# Side-chain replacements in a minibinder against gamma-glutamylcyclotransferase

The target was gamma-glutamylcyclotransferase from Bacillota.

Target sequence: MQKRYYAAYGSNLNIQQMKQRCPSARTIGTSTIPDYELLFKGNHRGAYLTIEARLDAEVPVGIWEVDPEAEMALDQYEDYPTLYYKKEMILPVHEFASGGIKDRPVFVYIMDESHPLAMPSREYIEICLVGYEDFNFDGSYIYIAINQYKKSVK

Starting minibinder sequence: GVEAMRDEVEIQKQALKSMIKVYGKLAALILENLEPGEDRDEMLALIKNILKNFPKDKAQHKKDVAKFLRMALAAQ

A model of the two together, with the target as the first chain:
């Protein structure tokens, strides 16, 4: 397997945590996935972030370069292919090194859509908010995702 | 170079478009879910300032975004 680009939208935006999880991974830049929305969904083990198609929505993503060992570690963490599957897309990436935009093939983990909306732990939310800060993303995307869950139980 | 400056202008333009969409949704959520009062009024005023101050006053923009998020999460 070769190095690939990985688009993170959840806890793997947290650089300190990603450094521990995948020490060989490198931050490349940022992008946005159009027509997807950020959601909290879960199973009996807990609730985590995912994305699903939604017209006129968007999800900010941090782009990592990952080698085969890092991708294998991510696959285990994401419980791929059981909990999350992989989707490939081409995104315009604002690259930190050059300051420019370049189209890159990326992969993203998406939770199987059959899972229900669910409320994550406060600890998970805080890990994700630190990650959003690390990539200079607006944490209000997390607040919107929380409100989608709250709407579903009202 | 010139291409990097064009990319920077395009990045800011797309960032502003995204902010308008996000904060439009947030304003609708606030009006729908919060009772009239000082906190609701302040959060709506923060949204206006967040959009107004980007990118001309990035320091104030960042402060307002942080305050808005703290208030929004506290209201949960």
């Amino acid at each position: 397997m070769q190095k690939r680009y990985y688009a993170a939208y959840g806890s793997n935006l947290n650089i300190q945590q990603m450094k521990q999880r995948c020490p060989s991974a490198r931050t490349i830049g940022t992008s946005t996935i159009p027509d997807y929305e950020l959601l909290f969904k879960g199973n009996h083990r807990g609730a985590y972030l995912t994305i699903e198609a939604r017209l006129d929505a968007e999800v900010p993503v941090g782009i990592w370069e990952v080698d085969p060992e890092a991708e294998m570690a991510l696959d285990q963490y994401e419980d791929y292919p059981t909990l999350y599957y992989k989707k490939e897309m081409i995104l315009p990436v604002h690259e930190f090194a050059s300051g420019g935009i370049k189209d890159r093939p990326v992969f993203v983990y998406i939770m199987d859509e059959s899972h229900p909306l669910a409320m994550p732990s406060r600890e998970y939310i805080e890990i994700c908010l630190v990650g959003y800060e690390d990539f200079n993303f607006d944490g209000s995307y997390i607040y919107i995702a929380i409100n989608q869950y709250k709407k579903s139980v009202k | 170079g010139v291409e990097a400056m064009r990319d920077e202008v395009e990045i800011q333009k797309q960032a502003l478009k995204s902010m308008i969409k996000v904060y439009g949704k947030l304003a609708a959520l606030i009006l729908e879910n919060l009772e009239p009062g000082e906190d609701r009024d302040e959060m709506l005023a923060l949204i206006k300032n967040i959009l107004k101050n980007f990118p001309k006053d990035k320091a104030q923009h960042k402060k307002d975004v942080a305050k808005f998020l703290r208030m929004a999460l506290a209201a949960q």

All structures and binding outcomes here were predicted by a computer model, and none was measured.

## The target-facing side of helix 1

The first candidate changed binder Ser18 to His and Asn33 to Asp. Ser18 had hydrogen-bonded to target Glu58, while Asn33 only grazed target Asn147 and Lys154. The pair was predicted to be very harmful, and the starting design remained the template for further replacements. The model could not place this binder reliably. A bulky histidine may have disrupted the serine's hydrogen bond, but the two replacements were not tested separately.

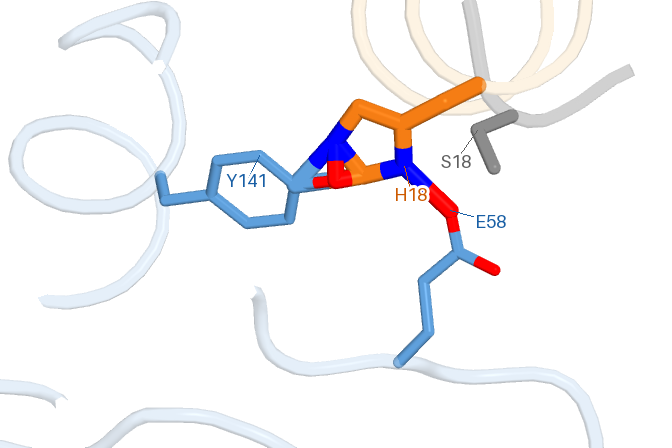
Binder Ser18 to His near target Glu58 and Tyr141, with the old side chain in gray, the new one in orange and target residues in blue. Each close-up shows one of several predicted models, with close polar atoms joined by dashes; a bond that most other predictions lack is treated as absent in the text.

Binder Glu32, in marginal contact with target Lys151, was next changed to Thr. This candidate was expected to be a weaker binder and was set aside. Thr32 had no consistent contact with the target. Threonine's beta-branched side chain suits a helix less well than glutamate, which may have contributed.

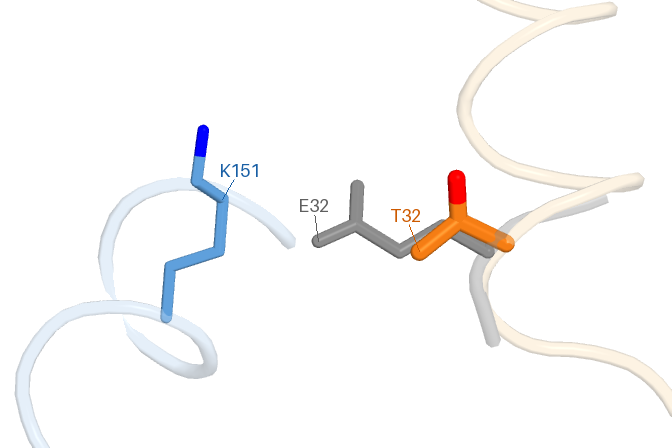
Binder Glu32 to Thr, shown with target Lys151.

Glu8 to Gln altered a binder residue that had no steady partner on the target. By the model, this candidate was much more likely to bind, and it became the template. Gln8 hydrogen-bonded to the backbone of target Gly99. Binder Glu10 also gained packing against target Ile101, as did binder Leu26 against target Ser140. Unlike a carboxylate, an amide can donate a hydrogen bond to a backbone carbonyl, and this probably helped anchor the start of the helix.

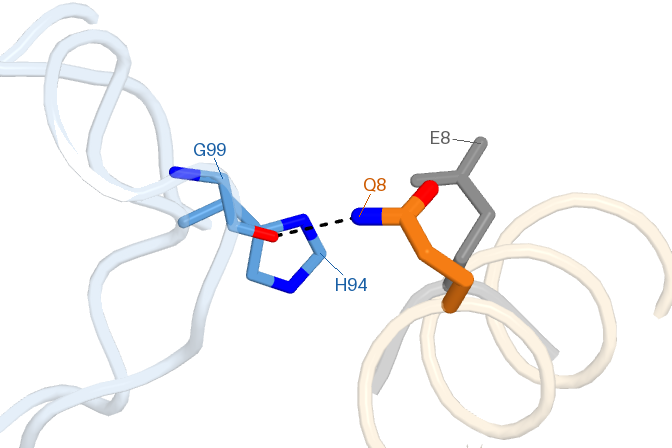
Binder Glu8 to Gln beside target His94 and Gly99.

Binder Leu29, which lay against target Ile144 and Asn147, was changed to Ile. The replacement was predicted to be helpful and was carried forward. Ile29 still met target Asn147 but now rested on Tyr143 in place of Ile144. Branching closer to the backbone may have fitted the same hydrophobic volume better to this target helix.

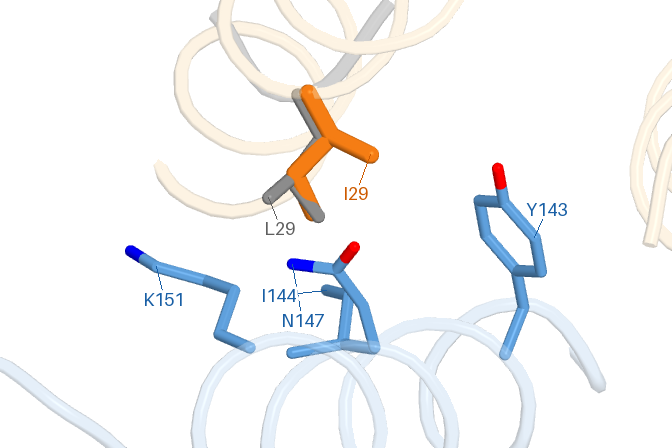
Binder Leu29 to Ile among target Tyr143, Ile144, Asn147 and Lys151.

Tyr23 to Asn replaced a binder side chain that both packed against target Asp138 and hydrogen-bonded to it. A far weaker binder was expected, so the template kept Tyr23. No dependable arrangement of the complex emerged. Asparagine can form hydrogen bonds, but it probably lacked the reach and packing surface to engage this target loop.

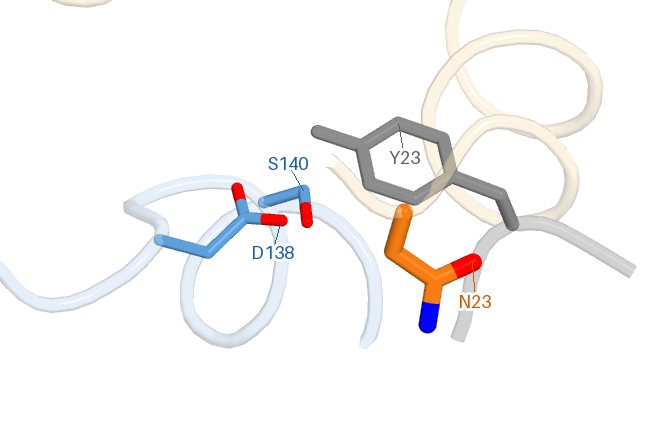
Binder Tyr23 to Asn near target Asp138 and Ser140.

## Helices 2 and 3 and the rim of the interface

In binder helix 3, Phe68 brushed target Ser140 and was changed to Lys. The model rated this candidate far less likely to bind, and it was dropped. Its position on the target was uncertain. So faint an original contact did not explain the loss; the phenylalanine may instead have supported the binder's own fold in a way a charged residue could not.

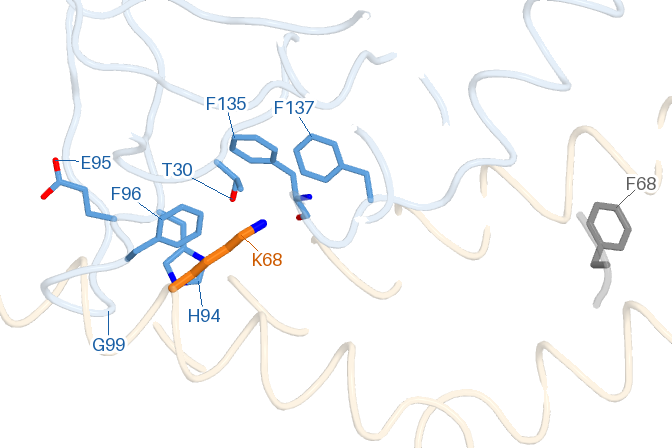
Binder Phe68 to Lys, laid onto the earlier design's pose, with target residues including His94, Phe96, Phe135 and Phe137.

Gln76 to Ala shortened the binder's C-terminal residue, which had leaned on target Tyr143 and Lys150 and hydrogen-bonded to the lysine. The replacement was predicted to be harmless but offered no gain and was not adopted. Ala76 retained the packing on Tyr143, suggesting that the contacts with Lys150 mattered little.

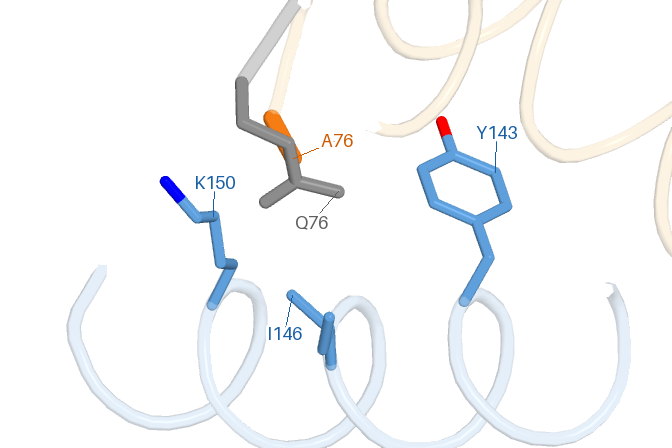
Binder Gln76 to Ala with target Tyr143, Ile146 and Lys150.

Asn49, in binder helix 2, had no lasting target contact and was changed to Ser. The candidate was about as likely to bind as the template, by the model, and the template stayed as it was. Ser49 did not engage the target either. Binder Gln76 lost its hydrogen bond to target Lys150, again at no apparent cost.

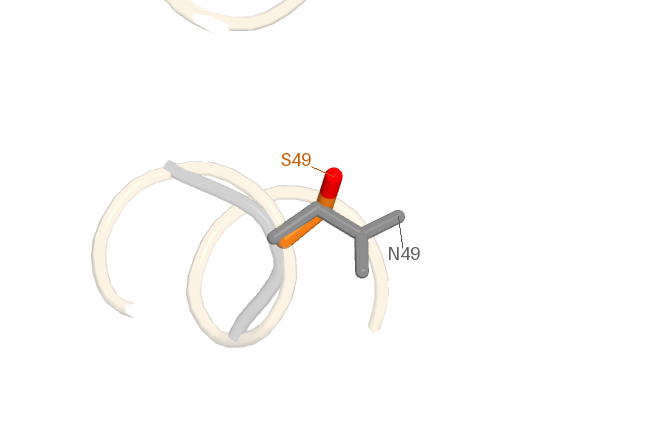
Binder Asn49 to Ser, with no target residue close enough to be drawn.

One candidate combined Lys25 to Arg in binder helix 1 with Leu73 to Tyr in helix 3. Lys25 had rested on target Ile144, while Leu73 skimmed target Leu129, Tyr143 and Ile146. Together the replacements were predicted to be harmful, and neither was kept. Arg25 still met Ile144 and formed a salt bridge with target Glu37, but it also pressed against target Arg54. Tyr73 packed against target Tyr143 and Ile146, while binder Ile29 lost its hold on Tyr143. Repulsion between the arginines or the disturbed packing could have outweighed the new contacts.

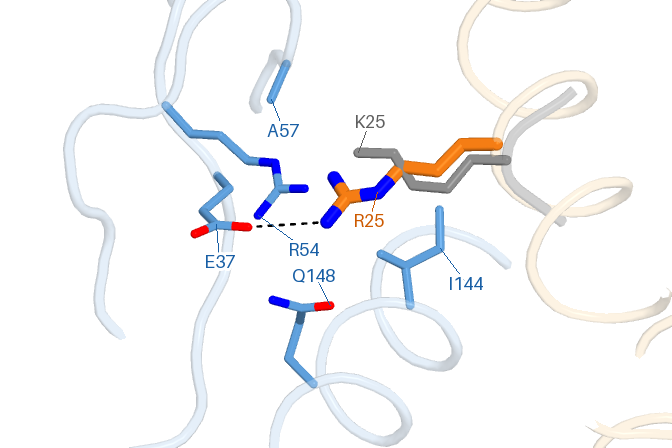
Binder Lys25 to Arg among target Glu37, Arg54, Ala57, Ile144 and Gln148.

Val65 to Lys changed a residue of binder helix 3 that only just reached target Asp138. Predicted binding was essentially unchanged, and Val65 stayed. Lys65 was equally peripheral and formed no salt bridge, so a nearby opposite charge was apparently not enough to help.

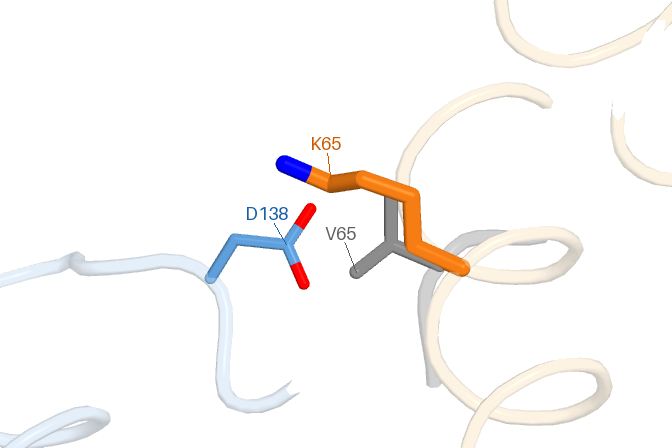
Binder Val65 to Lys near target Asp138.

## The patch around target Asp138 and Ile144

Binder Val22 to Leu was paired with Asn49 to Ser. Val22 had packed against target Tyr141, whereas Asn49 lay away from the interface. This candidate was expected to be a stronger binder, and both replacements entered the template. Leu22 reached target Asp138 as well as Tyr141, while Ser49 remained out of contact. Because Asn49 to Ser alone had been neutral, the gain probably came from leucine filling more space against the target.

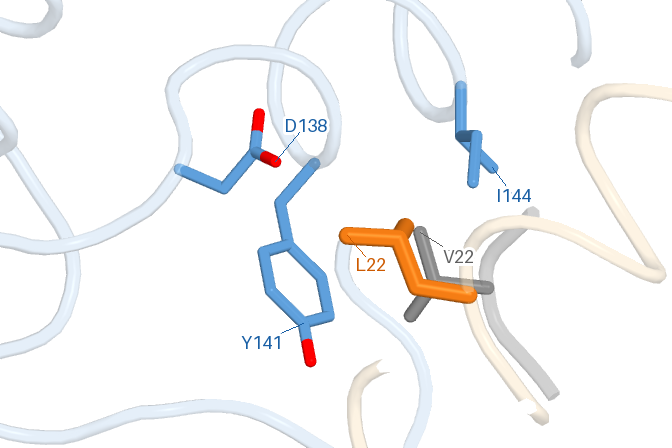
Binder Val22 to Leu with target Asp138, Tyr141 and Ile144.

Binder Tyr23, still packed against and hydrogen-bonded to target Asp138, was then changed to Trp. By the model, binding became less likely, and tyrosine was retained. Trp23 preserved both interactions and added packing on target Ser140, so the contacts did not explain the decline. The larger ring may have fitted less comfortably.

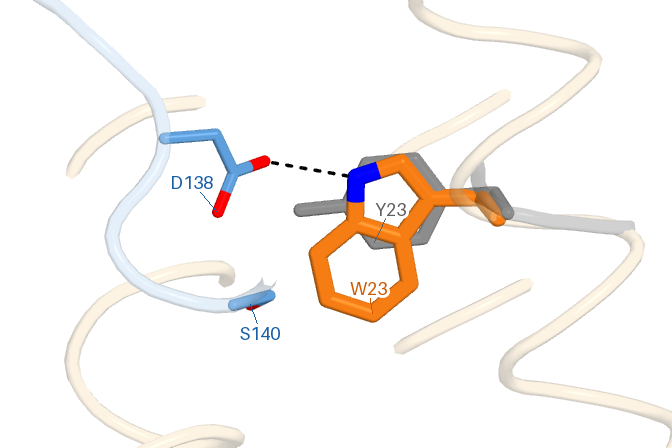
Binder Tyr23 to Trp beside target Asp138 and Ser140.

Binder Ile29 to Trp was tried with Leu69 to Lys. Ile29 had sat against target Tyr143 and Asn147, and Leu69, on helix 3, had covered target Gly139. The combination was predicted to be severely harmful and was discarded. The model found no convincing placement for the binder. Crowding by tryptophan or burial of lysine's charge were both plausible causes, and this candidate could not distinguish them.

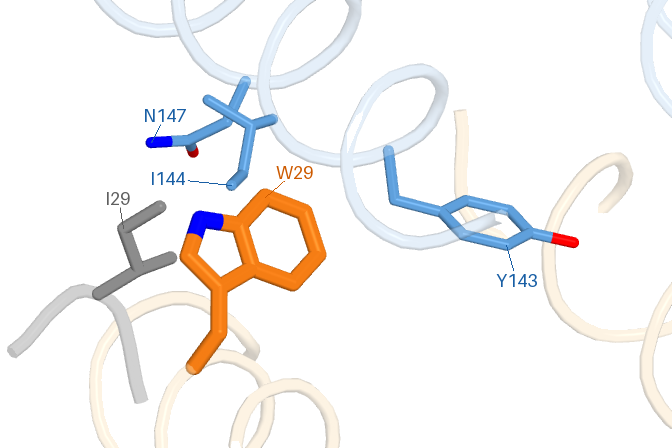
Binder Ile29 to Trp with target Tyr143, Ile144 and Asn147.

Lys25 to Val removed the charge from a binder residue lying on target Ile144. The model predicted a harmless change with no advantage, so the template kept lysine. Val25 also packed against Ile144, which suggested that nonpolar contact sufficed here.

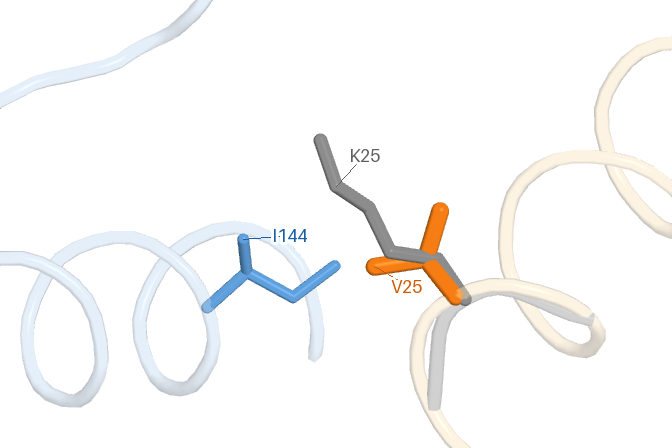
Binder Lys25 to Val beside target Ile144.

## Contacts along the length of helix 1

Asp7 to Asn and Asn33 to Pro altered opposite ends of binder helix 1. Asp7 had nestled against target Gly100 and Ile101, hydrogen-bonding to the Ile101 backbone, and in this template Asn33 hydrogen-bonded to target Asn147. The candidate was expected to be a much weaker binder and was not kept. Asn7 scarcely reached Gly100 and Pro33 had no stable target contact, although binder Glu32 gained a salt bridge with target Lys151. An amide accepts hydrogen bonds less strongly than a carboxylate, and proline disrupts helices, so either replacement could have been responsible.

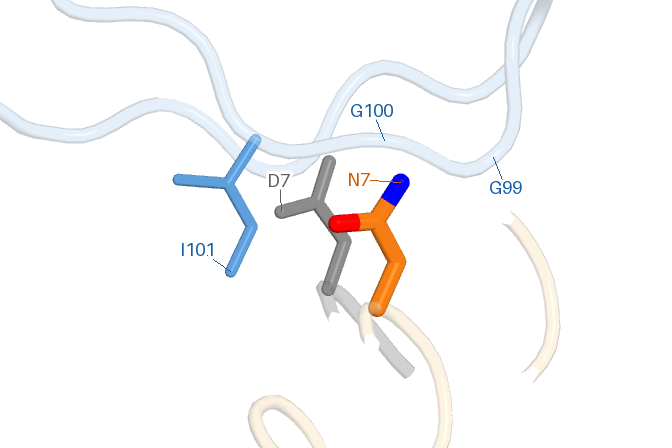
Binder Asp7 to Asn near target Gly99, Gly100 and Ile101.

Another candidate changed binder Leu22 to Phe and Leu73 to Phe. Leu22 had lain against target Asp138 and Tyr141, while Leu73 lightly touched target Leu129, Tyr143 and Ile146. Binding was far less likely, by the model, and both leucines stayed. Phe22 extended its contacts to target Ser140 and Ile144, and Phe73 packed against target Ile125, Leu129, Ile142, Tyr143 and Ile146. Binder Ile30 and Leu69 also gained contacts, but Asp7 lost its packing and hydrogen bond at target Gly100 and Ile101. The added bulk may have tilted the binder away from that strand.

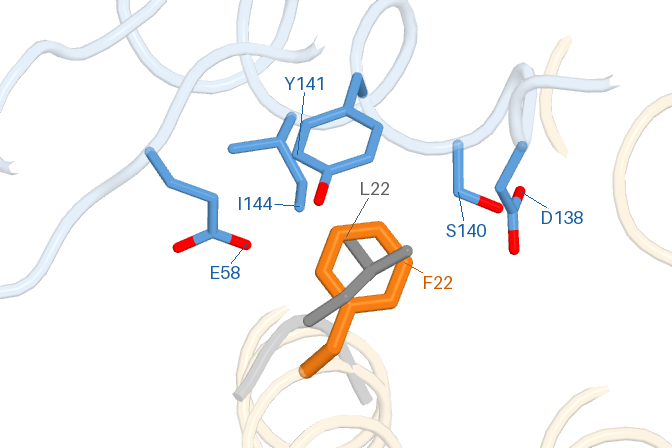
Binder Leu22 to Phe among target Glu58, Asp138, Ser140, Tyr141 and Ile144.

Binder Glu32, which still only grazed target Lys151, was changed to His. The replacement was predicted to be neutral and was not taken up. Like threonine before it, His32 made no consistent target contact. Losing Lys151 was therefore unlikely to have caused the earlier decline with threonine.

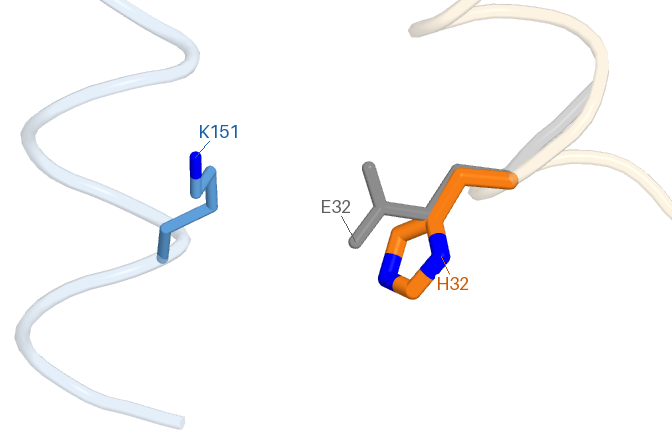
Binder Glu32 to His, shown with target Lys151.

## The whole interface

The best design carried Glu8 to Gln, Val22 to Leu, Leu29 to Ile and Asn49 to Ser. It was expected to be a much stronger binder than the starting design, and its interface was modelled with confidence.

Final sequence: GVEAMRDQVEIQKQALKSMIKLYGKLAAIILENLEPGEDRDEMLALIKSILKNFPKDKAQHKKDVAKFLRMALAAQ

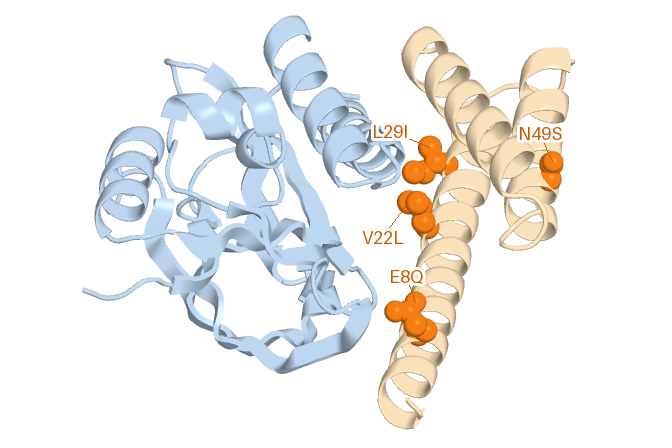
The whole final complex, with the target in pale blue, the binder in pale orange and side chains that differ from the start as orange spheres.

The predictions favored a long binder helix that held both the target strand at Gly99 to Ile101 and the target loop and helix from Asp138 to Asn147. At the strand, the favored binder had Asp7 and the amide of Gln8 hydrogen-bonding to the target backbone, with hydrophobic Ile11 against target His94 and Ile101. Midway along, small polar Ser18 and positively charged Lys21 of the binder engaged target Glu58.

Against the target loop and helix, the model preferred tyrosine at binder position 23 and medium-sized aliphatic side chains at Leu22 and Ile29. Binder Leu26, Leu69 and Ala72 completed the packing, and Asn33 supplied a hydrogen bond. Binder positions 25, 32, 49, 65 and 76 each tolerated a replacement, though not every residue tried at 25 or 32 appeared in a neutral candidate.

The predictions argued against shortening or enlarging binder Tyr23, putting lysine in place of Phe68, or using threonine at position 32. With less certainty, because the replacements came in pairs, they disfavored aromatic bulk at binder positions 18, 22, 29 and 73, lysine at 69, arginine beside target Arg54, and disturbing Asp7 or Asn33. Extra packing on the target helix brought no predicted benefit when the hold on the strand was weakened.